Nanobody mutants against a hemerythrin-like domain protein

The target is a hemerythrin-like domain-containing protein from Gammaproteobacteria.

Target sequence, numbered from its first residue: MYTLEELQEQNNEISALCNVLAVLLEHPELRTNAFVCELLKRFREKVWMHLVFEDNPIYSELARHPDQAFSAVAEAFHDSAKEIRKRFAHYVKHACDPAAEQDLGEARAIIALIRERLAYESEQVFPLVRAHQQAGWRRD

Starting nanobody, numbered straight along the chain rather than by an antibody scheme: EVQLVESGGGLVQAGGSLRLFCAASGFGSTDDPAAWLRQAPGKRREWVALIFKTEEPGYADSVKDRFTISRDNAKNTVSLQMNSLKPEDTAIYFCARETDDGDELWGQGTQVTVSS

In silico complex, binder last:
């Protein structure tokens, strides 16, 4: 189930987790493989629910919209979501392997991508969805 | 490639229970997330439940405390136990999983009908 308010709350939760991870990357003395792995698993759950469920229904509706401004946003939105999910799934699998060396550069890159995506959602996508809802596209 | 097949749907009276199953054919990772979604006639597909391999599952508010998602990694199956069913739960139920490459897989769906 998705509402714009629920998606905005998901953005807040994901942003807070990004902030926690960013702090942990700066303070190695606070990190353990077990703690980081557990945090990354919960973070992946939140990101997966947000990107998969938000992307699929929003993309479908915006992509079918007759106004080209909506469909152009839908294309950029879909491509970005797939890349983030792919890199994150790969990183979590390796970060949770106790024999694997952590890649702090990739962790920082993933956090940056997620933050950029959340800003794009707040600034471009959610206003467009709100305007479309007010025009009654959700009657069906 | 991996395909998902849902089963266990059917007709049940309000207050009853059903258990859905989602089987993956082919080789899949045990770390793959799995989800159940549903689509009622004339409505959008909505999220129902989500589980990762060893993590606490997530549920939509409308099904919380009535539905339970679980997974059997040895059989590579995911199930959805649906209790205290309501007519509002009538829908086609789909399972979804994520591949190691980050692509999502969807099943064809199984019908659940809850009569009043």
């Amino acid at each position: 189930m998705y509402t714009l308010e629920e998606l905005q709350e998901q953005n807040n939760e994901i942003s807070a987790l990004c902030n926690v991870l960013a702090v942990l990357l700066e303070h190695p003395e606070l990190r353990t493989n077990a703690f980081v792995c557990e945090l990354l698993k919960r973070f992946r759950e939140k990101v997966w629910m947000h990107l998969v469920f938000e992307d699929n229904p929003i993309y479908s509706e915006l992509a079918r919209h007759p106004d080209q401004a909506f469909s152009a946003v839908a294309e950029a939105f879909h491509d970005s979501a797939k890349e983030i999910r792919k890199r994150f799934a790969h990183y979590v699998k390796h970060a949770c392997d106790p024999a694997a060396e952590q890649d702090l550069g990739e962790a920082r890159a993933i956090i940056a991508l997620i933050r950029e995506r959340l800003a794009y959602e707040s600034e471009q996508v959610f206003p467009l969805v709100r305007a479309h809802q007010q025009a009654g596209w959700r009657r069906d | 490639e991996v395909q998902l097949v849902e089963s266990g749907g059917g007709l049940v009276q309000a207050g009853g229970s059903l258990r859905l199953f989602c089987a993956a054919s082919g080789f899949g990772s045990t770390d793959d997330p799995a989800a159940w979604l549903r689509q009622a006639p004339g409505k959008r597909r909505e999220w129902v439940a989500l589980i990762f391999k060893t993590e606490e599952p997530g549920y939509a508010d409308s099904v919380k405390d009535r539905f339970t998602i679980s997974r059997d990694n040895a059989k590579n199956t995911v199930s959805l136990q649906m209790n205290s069913l309501k007519p509002e739960d009538t829908a086609i139920y789909f399972c979804a999983r994520e591949t190691d490459d980050g692509d999502e897989l969807w099943g064809q769906g199984t019908q659940v009908t809850v009569s009043s």

The structures and the binding outcomes below are all computed estimates of how good the interface looks, and no experiment stands behind them.

1. The first mutant is T30I/T54S, with one replacement in CDR1 and one in CDR2 of the binder. The starting design has no reliably modelled arrangement on the target, so what T30 and T54 touch is unknown. Predicted affinity increases, and this mutant becomes the best design so far. The complex can now be modelled with some trust, yet neither I30 nor S54 makes a lasting contact with the target. The contacts therefore don't explain the gain.

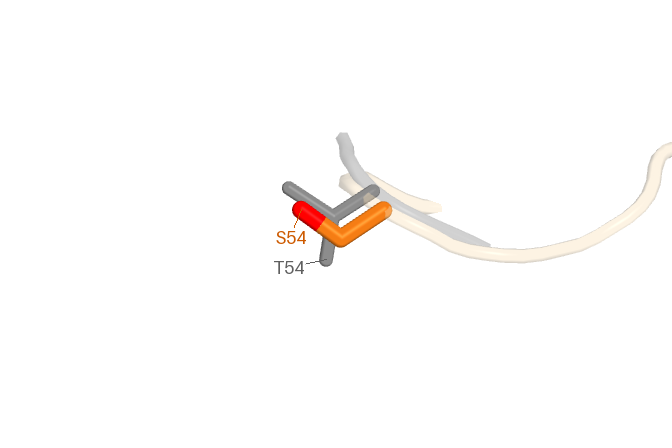
Close-up of T54S, with the old side chain in gray and the new one in orange; no target residue, which would be blue, is close enough to be drawn. Here and below, any dashes link polar atoms that lie close in one sampled model; only those that persist from model to model count as bonds in the text.

2. E55W/D100P/G102P changes one CDR2 and two CDR3 positions. In the best design so far, binder E55 lies against target K41 and forms a salt bridge with target R44, while the backbones of D100 and G102 hydrogen-bond to target K86 and R85. Predicted affinity decreases sharply, and the mutant is dropped. No dependable arrangement emerges for the new residues. One plausible reason is that two prolines stiffen a loop that works through its backbone, but the three replacements can't be separated.

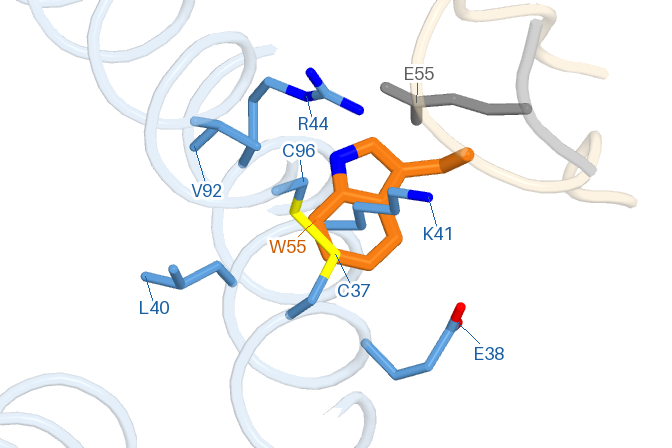
Close-up of E55W, laid onto the earlier design's pose, near target residues K41 and R44.

3. L50F/D100R/D103G again spans CDR2 and CDR3. Binder L50 rests on target E45 and W48, the D100 backbone hydrogen-bonds to K86, and D103 forms a salt bridge with K82. The result is a large drop in predicted affinity, so the best design so far stays in place. The new contacts can't be modelled reliably. Glycine has no charge to offer K82, which may be part of the loss, though the shares of F50 and R100 remain unknown.

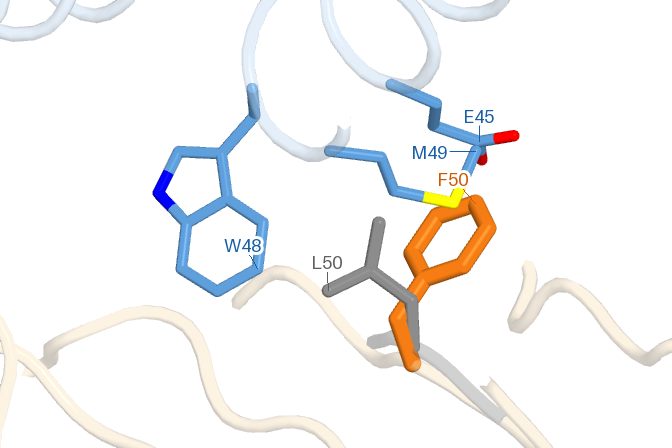
Close-up of L50F, laid onto the earlier design's pose, near target residues E45, W48 and M49.

4. F52E is a single replacement in CDR2, where the aromatic ring of binder F52 lies against target R44. Predicted affinity decreases by a wide margin, and F52 is kept. The model gives no trustworthy placement for E52. Glutamate could in principle attract R44, but it gives up the nonpolar, aromatic surface of phenylalanine, and that loss probably matters more.

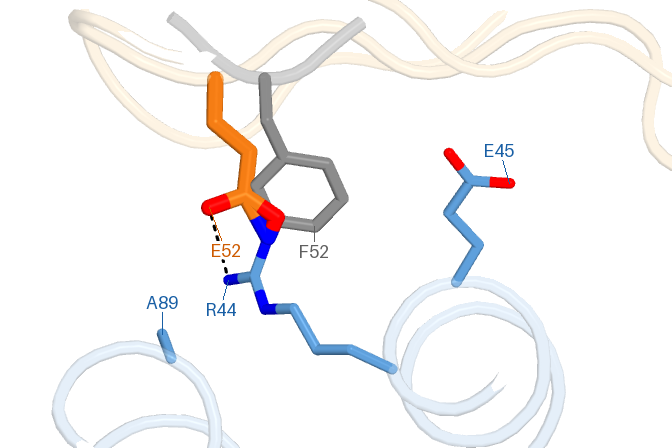
Close-up of F52E near target residues R44, E45 and A89.

5. D100L tests one CDR3 position by itself. The contact at stake is the hydrogen bond from the D100 backbone to target K86. Predicted affinity stays about the same, so the best design so far keeps D100. The hydrogen bond is gone from the model, and L100 only grazes K86. It seems that neither this bond nor the aspartate's charge contributes much here.

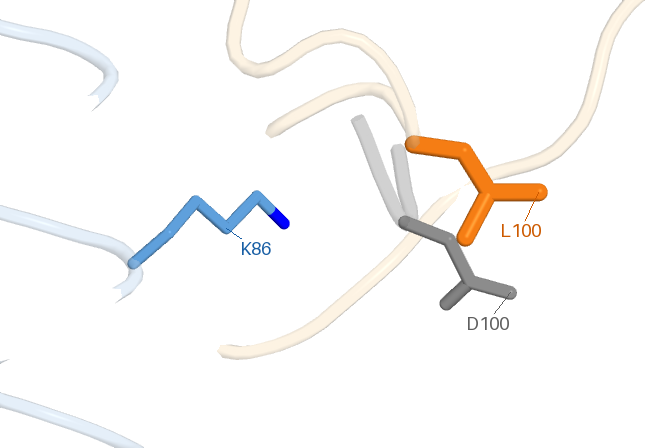
Close-up of D100L near target residue K86.

6. A35I/L50W enlarges two side chains, one in CDR1 and one in CDR2. Both old residues meet target W48, and L50 also rests on E45. Predicted affinity decreases, clearly though less drastically than in some mutants above, and neither replacement is carried forward. Their new contacts can't be read with any confidence. Added bulk on both sides of W48 may crowd the interface, but the pair doesn't show which residue is more to blame.

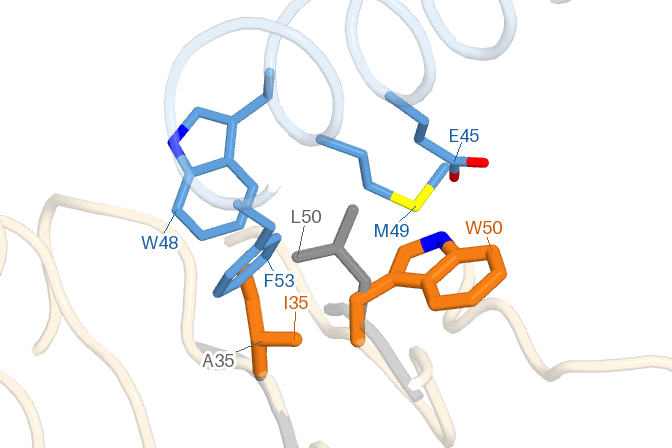
Close-up of L50W and A35I, laid onto the earlier design's pose, near target residues E45, W48, M49 and F53.

7. D101R reverses a charge in CDR3. Binder D101 has only a glancing contact with target K82. Predicted affinity is essentially unchanged, and the best design so far retains D101. R101 comes near both K82 and K86, equally lightly. Like charges should repel, so the small effect suggests that this side chain sits too loosely for its charge to count.

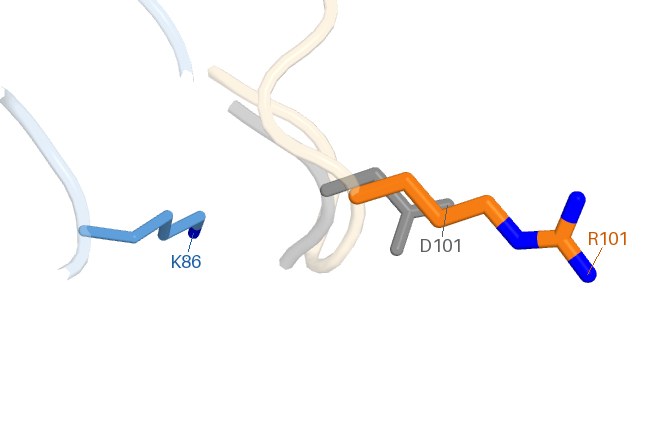
Close-up of D101R near target residue K86.

8. E56N/G58Y/E104I combines two CDR2 replacements with one in CDR3. Binder E56 and G58 each come only lightly near target E45, whereas E104 lies against V52 and forms a salt bridge with R85. Predicted affinity increases, and the mutant becomes the best design so far. Y58 now hydrogen-bonds to target R42 and E45 and rests on E45 and M49. N56 has no lasting contact, and I104 keeps V52 but loses the salt bridge. The binder also shifts, bringing its D32 into a salt bridge with target R44 and its F52 onto E45 and W48. Tyrosine offers an aromatic ring and a polar group where glycine has no side chain, a likely but unisolated source of the gain.

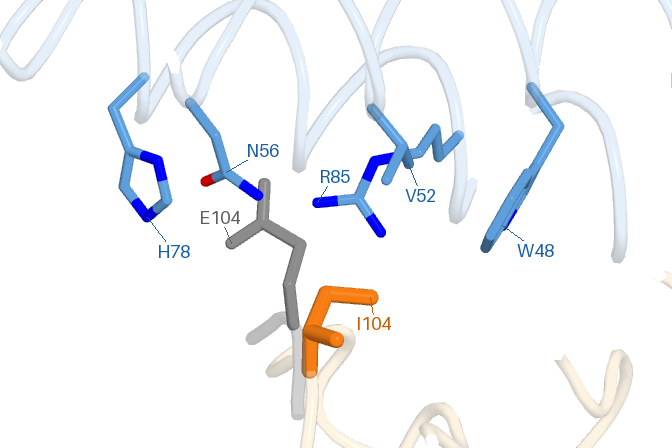
Close-up of E104I near target residues W48, V52, N56, H78 and R85.

9. D101E keeps the negative charge in CDR3 and lengthens the side chain slightly. The old aspartate lightly touches target K82 and K86. Predicted affinity does not move appreciably, so D101 remains. E101 touches the same two lysines just as lightly, and binder N56 now rests on target E45. So conservative a change at a loose contact would be expected to do little.

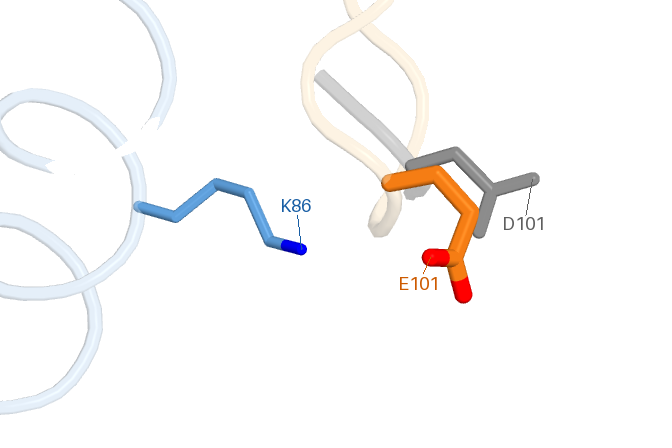
Close-up of D101E near target residue K86.

10. S29F/P33V/D101Q places two replacements in CDR1 and one in CDR3. Binder S29 touches nothing on the target, P33 rests on W48, and D101 grazes K82 and K86. Predicted affinity increases, and all three replacements enter the best design so far. F29 still has no contact, V33 still rests on W48, and Q101 grazes only K82. Elsewhere, F52 reaches M49 and N56 hydrogen-bonds to R42, while W47 loses M49 and L50 loses W48. These mixed changes don't explain the gain or show which replacement drives it.

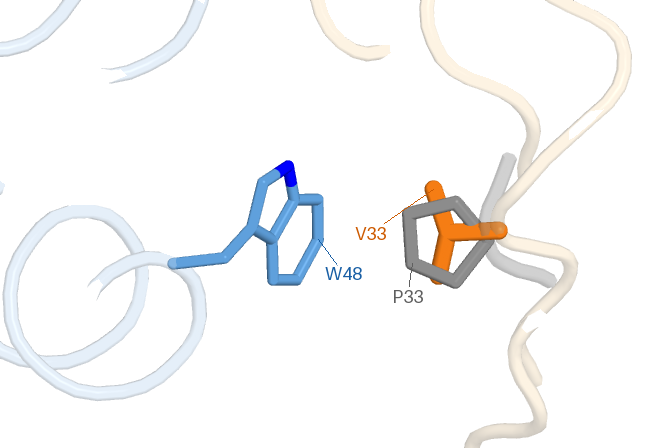
Close-up of P33V near target residue W48.

11. F52Q/N56W alters two CDR2 residues that now have many contacts. Binder F52 lies against target R44, E45, W48 and M49, and N56 hydrogen-bonds to R42 and E45 while resting on both. Predicted affinity decreases greatly, and the mutant is set aside. Q52 keeps only R44, W56 moves to E38 and K41, and the binder shifts, losing the hydrogen bonds from S54 and Y58 to E45. Polarity may be misplaced at both positions, with a polar side chain where a nonpolar one sat and the reverse, though the two effects can't be divided.

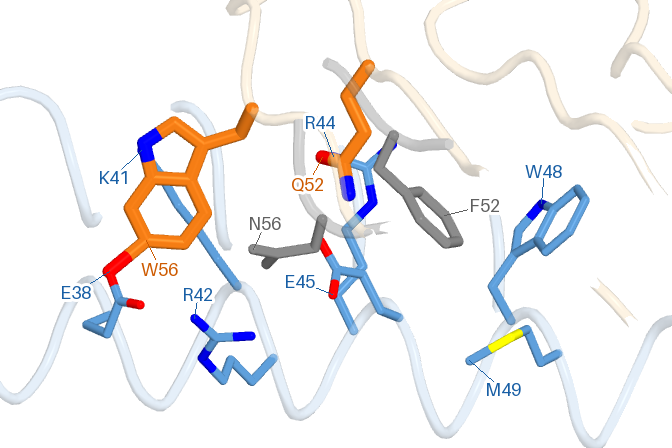
Close-up of F52Q and N56W near target residues E38, K41, R42, R44, E45, W48 and M49.

12. D32P/N56D pairs a CDR1 replacement with one in CDR2. Binder D32 holds a salt bridge with target R44, and N56 has the hydrogen bonds to R42 and E45 described above. Again predicted affinity falls a long way, and the best design so far is unchanged. Neither P32 nor D56 keeps a lasting contact, and the binder shifts, with F52 losing M49 and S54 losing its hydrogen bond to E45. Proline has no charge to pair with R44, which probably contributes, but D56 may do harm as well.

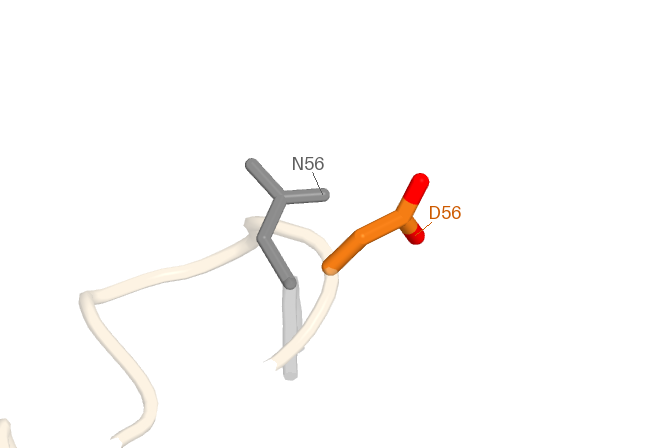
Close-up of N56D, with the old binder laid onto the new pose; no target residue is close enough to be drawn.

13. E55G removes a charged side chain from CDR2. In the current arrangement, unlike the earlier one, binder E55 has no lasting contact with the target. Predicted affinity increases, and E55G joins the best design so far. G55 makes no contact either, so the model shows the benefit without showing its cause.

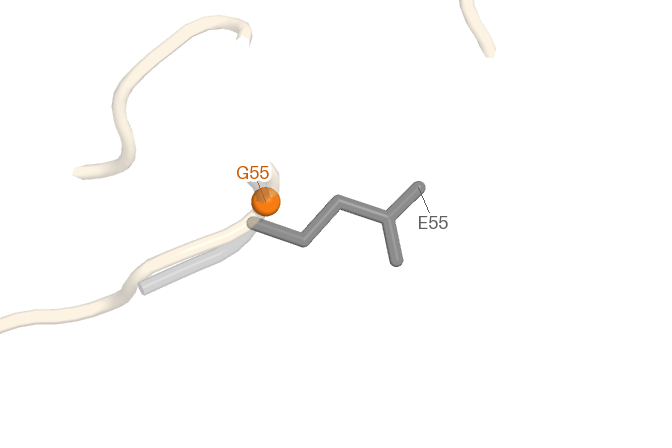
Close-up of E55G; no target residue is close enough to be drawn.

14. F52Y adds a single hydroxyl group to the CDR2 phenylalanine that lies against target R44, E45, W48 and M49. Predicted affinity decreases severely, and F52 stays. No dependable placement of Y52 is available. Since the aromatic ring is retained, the likeliest problem is the added polar group, which this part of the interface may not accommodate.

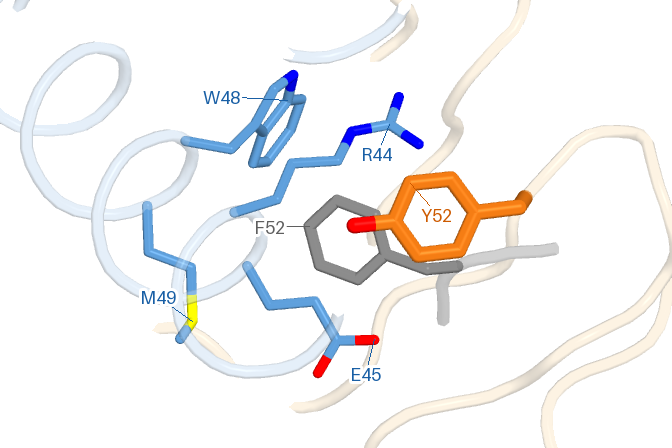
Close-up of F52Y near target residues R44, E45, W48 and M49.

15. P57T is another lone CDR2 replacement, at a binder position with no lasting target contact. Predicted affinity increases, and the mutant becomes the best design so far. T57 itself still touches nothing. In the framework, however, the backbone of binder R45 now hydrogen-bonds to the backbone of target M1, and W47 rests on Y2. Any benefit from T57 is therefore probably indirect.

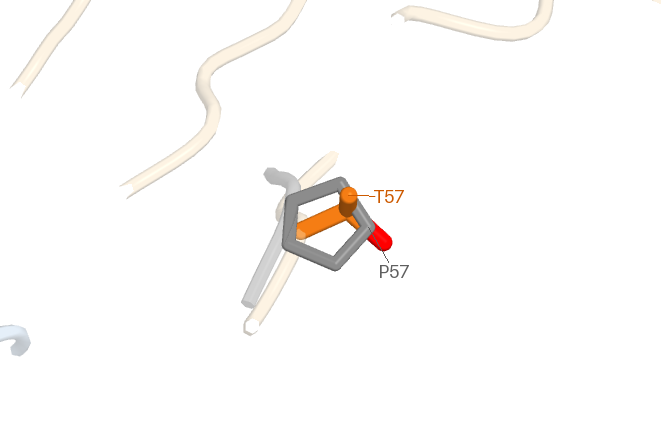
Close-up of P57T; no target residue is close enough to be drawn.

16. L50I/F52Y reshapes two neighboring CDR2 contacts. Binder L50 rests on target W48, M49 and F53, and F52 rests on E45 and W48. Predicted affinity decreases steeply, and both old residues are kept. The new contacts can't be modelled reliably. F52Y does similar damage alone, so its hydroxyl may account for much of the loss, while the effect of I50 remains unknown.

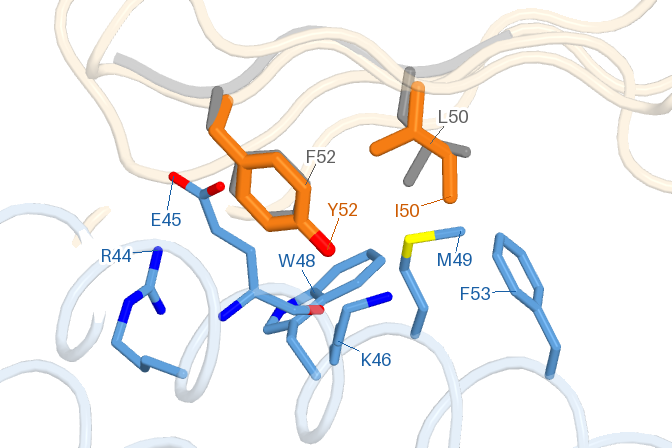
Close-up of F52Y and L50I, laid onto the earlier design's pose, near target residues R44, E45, W48, M49 and F53.

The best design overall is the P57T mutant, with all the replacements carried forward before it; its predicted affinity is far above that of the start.

Final nanobody sequence: EVQLVESGGGLVQAGGSLRLFCAASGFGFIDDVAAWLRQAPGKRREWVALIFKSGNTYYADSVKDRFTISRDNAKNTVSLQMNSLKPEDTAIYFCARETDQGDILWGQGTQVTVSS

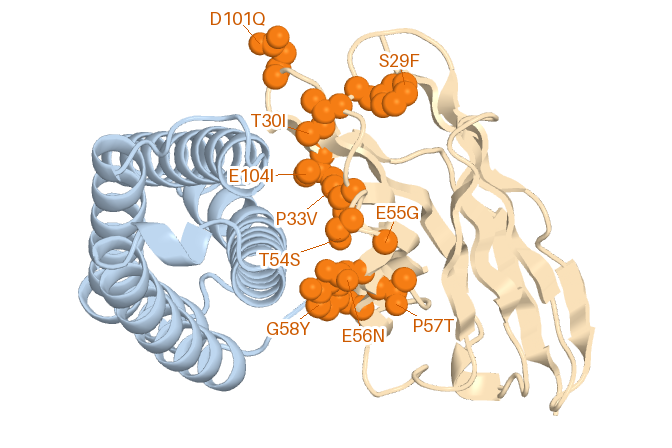
The whole final complex, with the target in pale blue, the binder in pale orange and the side chains that differ from the start as orange spheres.

What this target wants from a binder, as far as the predictions go, is a nonpolar CDR2 core set against target W48 and its neighbors, ringed by polar and charged contacts. Position 52 gives the firmest lesson. They favor phenylalanine, since glutamate and tyrosine each fail alone, and glutamine fails alongside N56W. Leucine is the safest choice at position 50, although phenylalanine, tryptophan and isoleucine were tried only in combinations. Small or modest nonpolar residues suit positions 33 and 35, which lie close to W48.

Around this core, the target's E45, R42 and R44 call for polar or charged partners. The predictions favor asparagine at 56 and tyrosine at 58, both hydrogen-bonding to E45 in the final model, and aspartate at 32 to pair with R44. Tryptophan or aspartate at 56 appears only in losing pairs, so the case against them is suggestive.

In CDR3, D103 pairs with K82 and E98 with R85, so acidic residues look worth keeping there, though E98 was never varied. Isoleucine at 104 adds nonpolar contact with W48 and V52. Glycine is the safer choice at 102, where the backbone bonds to R85. Positions 100 and 101 tolerate several side chains and promise little by themselves.

Residues without direct contact still matter: glycine at 55 and threonine at 57 each help alone, for reasons the contacts leave open. The predictions advise against polar groups at 52, extra bulk around W48 and prolines in the CDR3 loop, with the last two resting on combined replacements.